Student: The target is a RES family NAD+ phosphorylase from Cytophagales.

Target sequence: MGTIQVYRLQKSKHNSTTLLGTGAKLSGGRWNVCGTPLIYTAASTSLAILEVRVHLGILPTTKYPPLNMVVIELPEECIYEFYPSDLPDDWNEVPASDCCQQFLAPFLEPGNKLAFSVPSAVNPFERNILINPLHSDIRRVFVREFYPFTMDSRLFQDIMV

Starting minibinder: GDEDEDEEDEDEVNAAIDALTDPEWIEFAADLLFQYLRTVTDPAERERVKRQIRRLLRMFAEKGDADDYRELFAEFRRVAQ

Tutor: All structures and binding effects here are computed estimates, untested by experiment.

Student: In binder helix 2, Phe28 packs against the target's Lys11, Leu56 and Leu67, while Ala29 grazes its Leu56 and Leu59. Tell me if Phe28Leu with Ala29Leu compromises binding.

Tutor: Yes, predicted binding is compromised, with no reliable bound arrangement. Leucine may underfill the ring's space or crowd the alanine's.

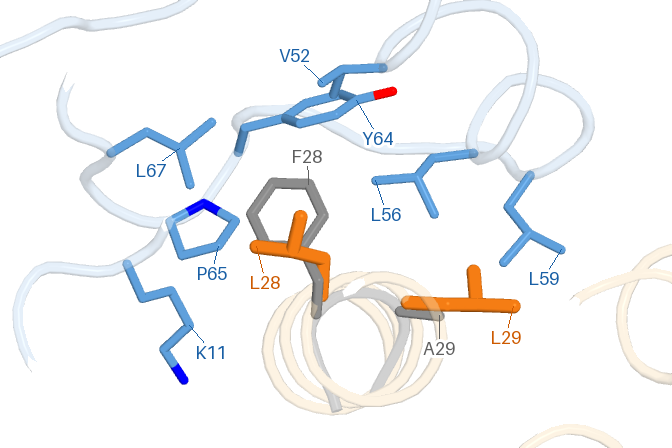
Phe28Leu and Ala29Leu near target Leu56 and Leu67, with old side chains gray, new ones orange and target residues blue. Dashes in these pictures mark polar contacts in a single prediction; the text goes by what most predictions agree on, which may be fewer bonds.

Student: Val13 and Ala16 in helix 1 brush the target's Ile58, and Glu71 in helix 4 pairs with its Lys13. Would Val13Ile, Ala16Arg and Glu71Lys be a gain or a loss?

Tutor: A predicted loss, with uncertain docking. Lysine at 71 could turn attraction into repulsion, though the replacements aren't separated.

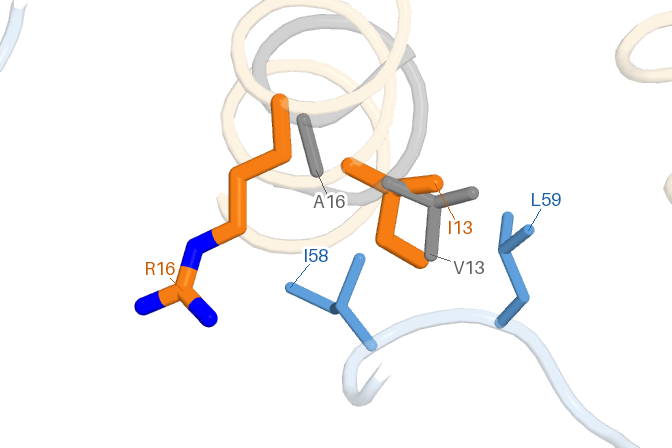
Val13Ile and Ala16Arg beside target Ile58 and Leu59.

Student: Glu12 in helix 1 also rests on target Ile58. Would a mutant with Glu12Gln and Ala16Ser beat the current lead, still the starting design?

Tutor: Probably not; they're predicted to be even. Ser16 meets the target's Gly57 and hydrogen-bonds to its Ile58 backbone, but Gln12 hardly reaches Ile58, and binder Trp25 leaves target Leu56. These changes may cancel.

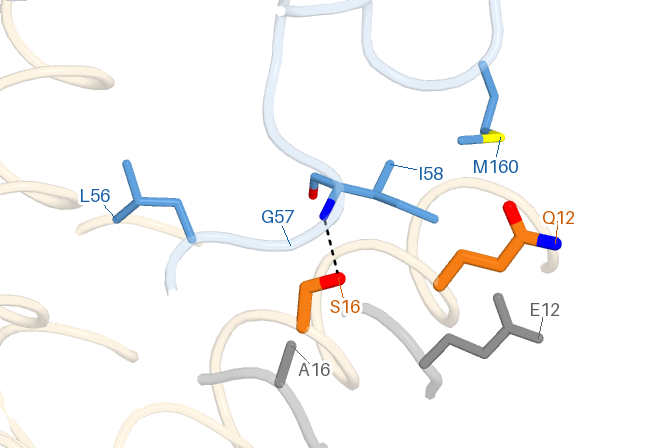
Ala16Ser and Glu12Gln near target Gly57 and Ile58.

Student: The binder's Lys63, in helix 3, skims target Leu26. What would you anticipate from Lys63Met with Ala29Leu?

Tutor: A decline in predicted binding, with no convincing complex. Both mutants carrying Ala29Leu fall short, suggesting little room there, although it never appears alone.

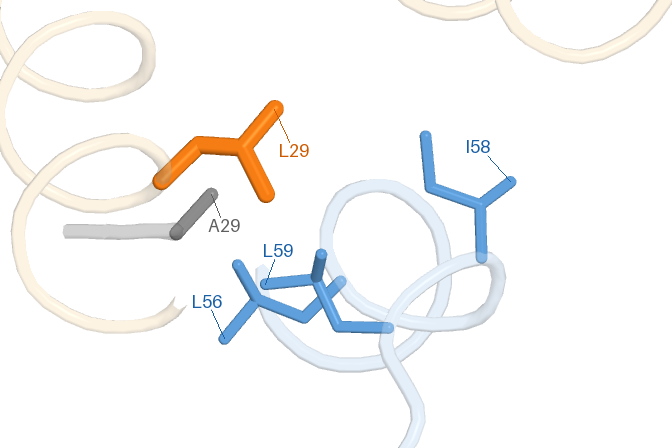
Ala29Leu beside target Leu56, Ile58 and Leu59.

Student: Glu27 in helix 2 forms salt bridges with the target's Lys11 and Lys13 and hydrogen-bonds to its His14. Tell me if Glu27Pro hurts binding.

Tutor: It's expected to, and the binder's placement becomes doubtful. Proline removes the charge and may also distort the helix.

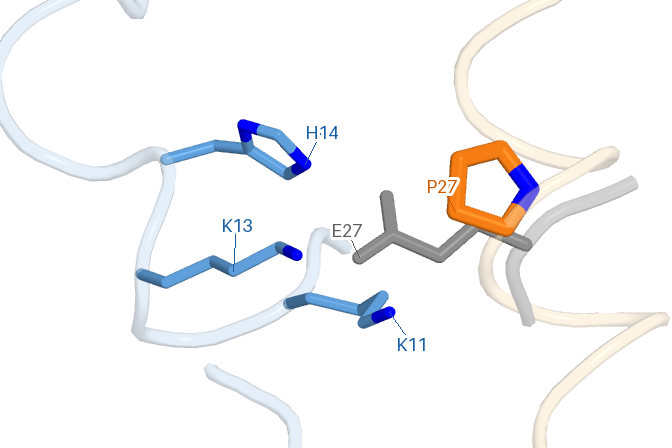
Glu27Pro near target Lys11, Lys13 and His14.

Student: Also in helix 2, Pro23 touches target Leu26, and Asp31 pairs with target Lys11 and packs on Pro65. Are Pro23Gly, Glu27Trp and Asp31Trp together a gain or a loss?

Tutor: A computed loss, without a dependable binding mode. Trading acids for bulky rings probably deprives the target's lysines of partners, and glycine may loosen the helix.

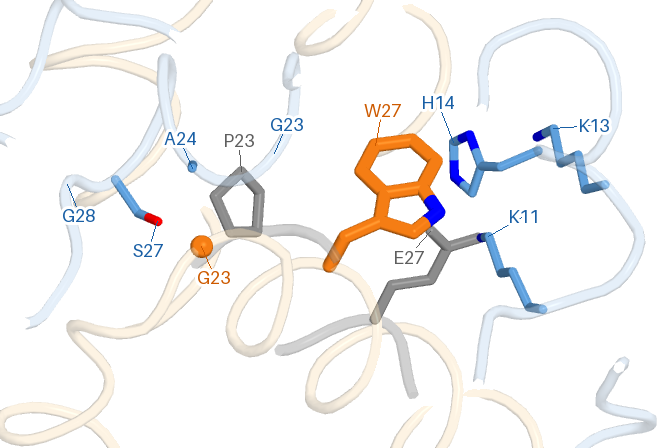
Glu27Trp and Pro23Gly near target Lys11, Lys13, His14 and Ser27.

Student: Assuming Glu27Gln were built, putting an amide by those lysines, would it beat the current lead?

Tutor: Probably not; it's predicted to fall short, again with unclear docking. Glutamine keeps roughly the shape and can still hydrogen-bond, so the negative charge seems to be what matters.

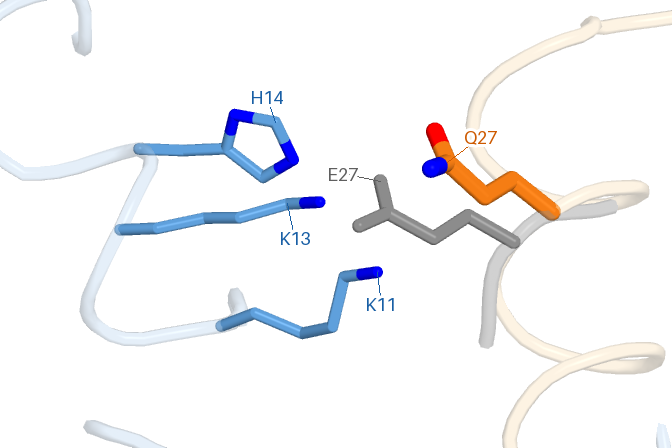
Glu27Gln facing target Lys11, Lys13 and His14.

Student: In helix 2, Glu24 pairs with target Arg8, and Leu32 nestles among the target's Leu56, Leu59, Thr61 and Tyr64. What would you expect from Glu24Met and Leu32His, plus Ala16Met by target Ile58?

Tutor: Weaker predicted binding, with no trustworthy fit. Losing a salt bridge or putting polar histidine into an oily patch could each explain it.

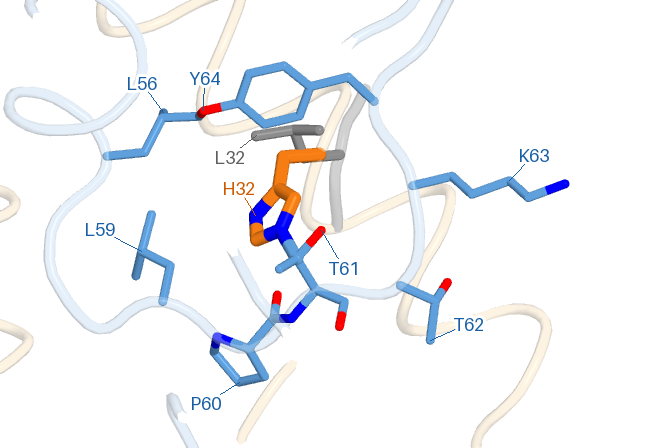
Leu32His among target Leu56, Leu59, Thr61 and Tyr64.

Student: Trp25 in helix 2 lies against the target's Val52, His55 and Leu56. Tell me if Trp25Val compromises binding.

Tutor: In the prediction it does, and the complex becomes uncertain. Valine is hydrophobic too, but probably too small to cover that surface.

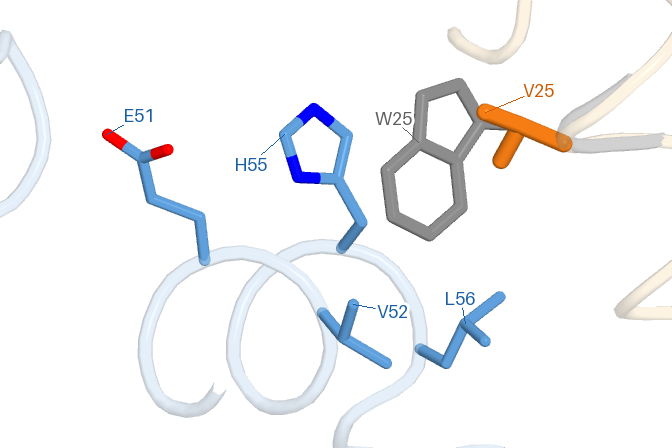
Trp25Val, overlaid on the earlier design's pose, near target Val52, His55 and Leu56.

Student: Gln35, further along helix 2, leans on the target's Lys63. Would Gln35Glu be a gain or a loss?

Tutor: A large predicted gain, making this the current lead. Glu35 stays against that lysine and adds a hydrogen bond, involving the backbone, with target Thr62, which binder Thr39 now touches too. Opposite charges plausibly help, although no salt bridge appears.

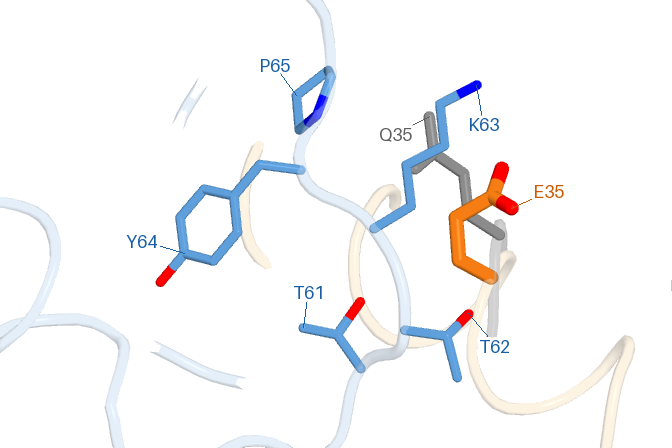
Gln35Glu beside target Thr62 and Lys63.

Student: Ile17 in helix 1 contacts target Leu59, and Tyr36 in helix 2 covers target Pro60. Would Ile17Leu and Tyr36Ser, with Glu24Leu opposite target Arg8, beat the current lead?

Tutor: Probably not; it's predicted to fall far short, with no credible docking. Both the lost salt bridge and the missing ring are plausible causes.

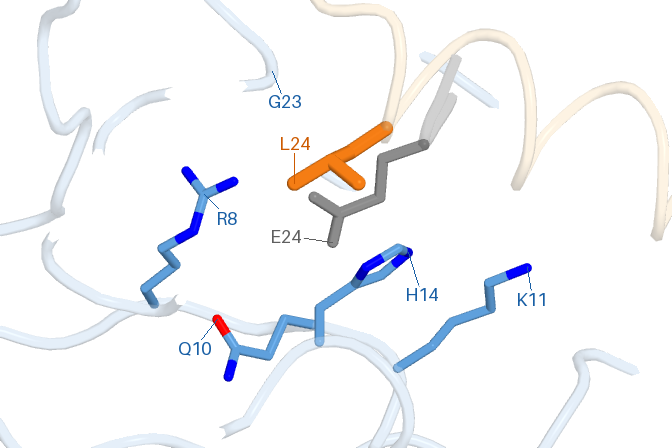
Glu24Leu near target Arg8, His14 and Gly23.

Student: Leu33 in helix 2 also packs against target Pro60. What would you anticipate from Leu33Asn?

Tutor: A predicted decline. Asn33 gives up Pro60 and only grazes target Leu59, while binder Leu20 loses target His55. A polar amide likely suits this nonpolar spot poorly.

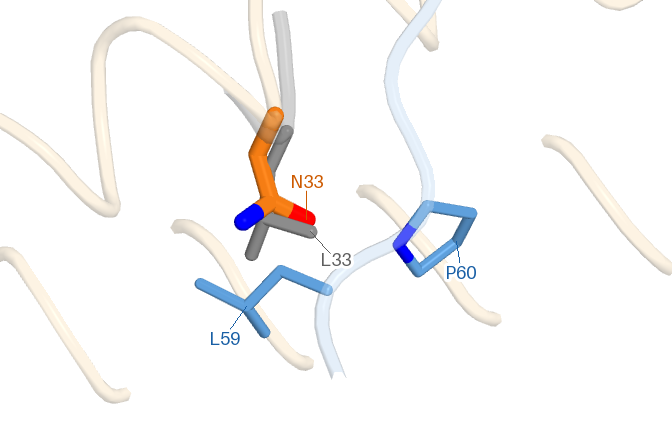
Leu33Asn near target Leu59 and Pro60.

Student: Asp22, in the loop before helix 2, touches target Gly23, while binder Pro23 and Lys63 contact target Leu26. Tell me if Asp22Ser, Pro23Val and Lys63Ile compromise binding.

Tutor: No, predicted binding is intact but no better, so the lead stays. Val23 packs on the target's Gly23 and Leu26 and makes a backbone hydrogen bond with Ser27, which Ile63 also touches. Looser contact at Ser22 and elsewhere may offset that.

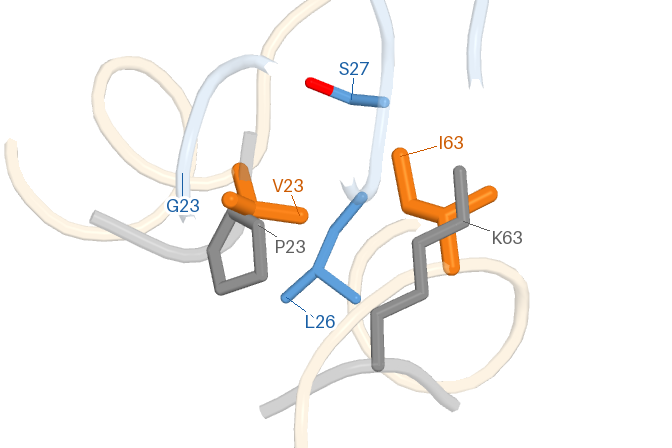
Pro23Val and Lys63Ile around target Gly23, Leu26 and Ser27.

Student: Would Glu71Met alone, at the helix 4 salt bridge with target Lys13, be a gain or a loss?

Tutor: A modelled loss. Met71 makes no lasting contact with the target, so that charge pair appears to contribute.

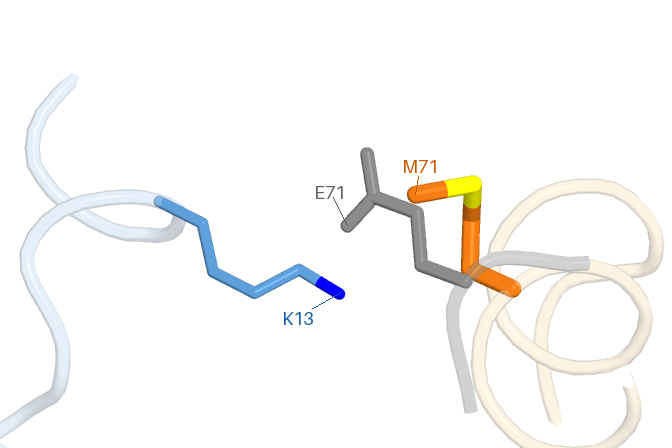
Glu71Met near target Lys13.

Student: Val13 packs on target Ile58, Ala16 just brushes it, and Tyr36 sits on target Pro60. Would Val13Ile, Ala16Phe and Tyr36Trp together beat the current lead?

Tutor: Most likely, yes; the predictions make this the new lead. Ile13 keeps its contact, Phe16 spreads over the target's His55, Leu56, Ile58 and Leu59, and Trp36 extends from its Pro60 to Thr61 and Thr62. Broader coverage probably outweighs what is lost, including Glu35's hydrogen bond, but no single replacement can take the credit.

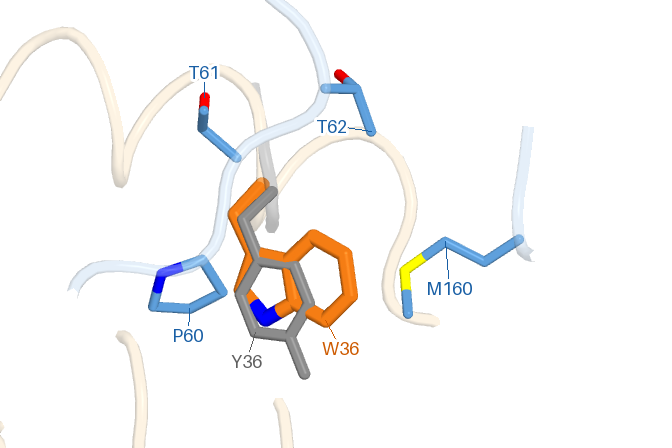
Tyr36Trp against target Pro60, Thr61, Thr62 and Met160.

Student: Binder Lys63 now barely reaches target Leu26, and Asp65, in the following loop, has no steady target contact. What would you expect from Lys63Val with Asp65Leu?

Tutor: A steep predicted decline. Neither new residue holds on to the target, and binder Glu27 and Glu35 actually gain contacts, so the interface doesn't explain it.

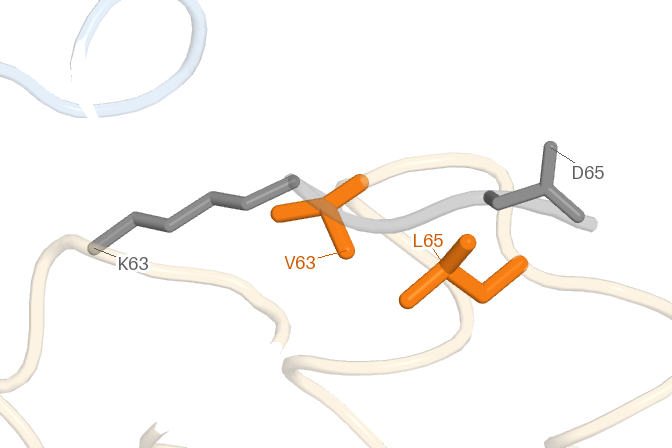
Lys63Val and Asp65Leu, with no target residue close enough to draw.

Student: Ile13 and Phe16 cover the patch around target Ile58, and Asp22 has a backbone hydrogen bond with target Ser27. Tell me if Ile13Val, Phe16Leu and Asp22Glu compromise binding.

Tutor: Yes, severely in the prediction, leaving no well-defined complex. Smaller side chains may uncover the patch, or the longer acid may disturb the loop.

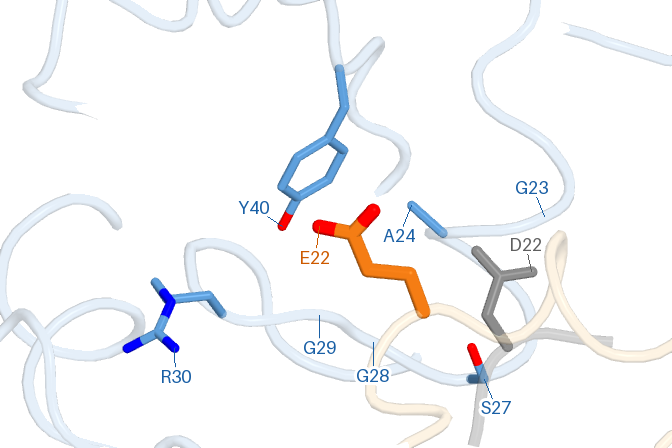
Asp22Glu, overlaid on the earlier design's pose, near target Gly23, Ser27 and Arg30.

Student: Pro23 rests on target Leu26, and Phe28 now meets the target's Val52, Leu56, Tyr64, Pro65 and Leu67. Would Pro23Val with Phe28Met be a gain or a loss?

Tutor: A predicted gain, and it becomes the lead. Val23 packs on the target's Gly23, Leu26 and Ser27, with a backbone hydrogen bond to Ser27. Met28 lies against the target's Lys11, Leu56 and Leu67. Valine frees a backbone NH that proline lacks, and flexible methionine may settle more easily. Pro23Val appeared earlier in a mutant that only tied, so the credit remains unresolved.

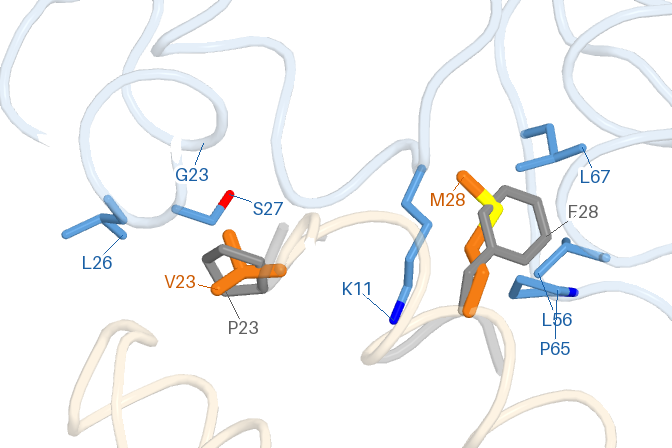
Phe28Met and Pro23Val near target Lys11, Leu26, Ser27, Leu56 and Leu67.

Student: Which design is best overall?

Tutor: That last one, carrying Val13Ile, Ala16Phe, Pro23Val, Phe28Met, Gln35Glu and Tyr36Trp. Its interface is confidently modelled, and it's predicted to bind far better than the start.

Final sequence: GDEDEDEEDEDEINAFIDALTDVEWIEMAADLLFEWLRTVTDPAERERVKRQIRRLLRMFAEKGDADDYRELFAEFRRVAQ

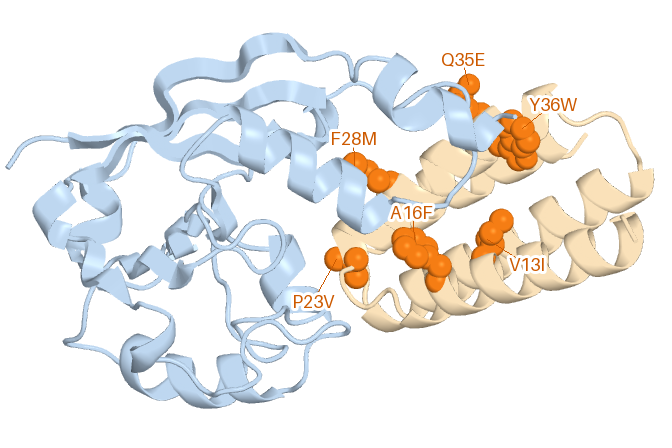
The final complex, with the target pale blue, the binder pale orange and side chains that differ from the start as orange spheres.

Student: What does this target want from a binder?

Tutor: The predictions favor acids facing its basic residues: binder Glu27 at Lys11 and Lys13, Glu71 at Lys13, and Glu35 by Lys63. Glu24, Asp31 and Asp68 also form salt bridges, though none is tested alone.

They also favor hydrophobic cover from the target's Val52 to Leu67. Binder position 25 suits a large ring, and 33 a nonpolar side chain. With less certainty about each one's share, Ile13, Phe16, Met28, Leu32 and Trp36 fill out that surface, while Val23 meets the target's Leu26 and Ser27.

They argue against neutralizing Glu27 or Glu71, shrinking Trp25 or making Leu33 polar. Enlarging Ala29 looks risky, as does making both binder positions 63 and 65 hydrophobic, even though they hardly touch the target.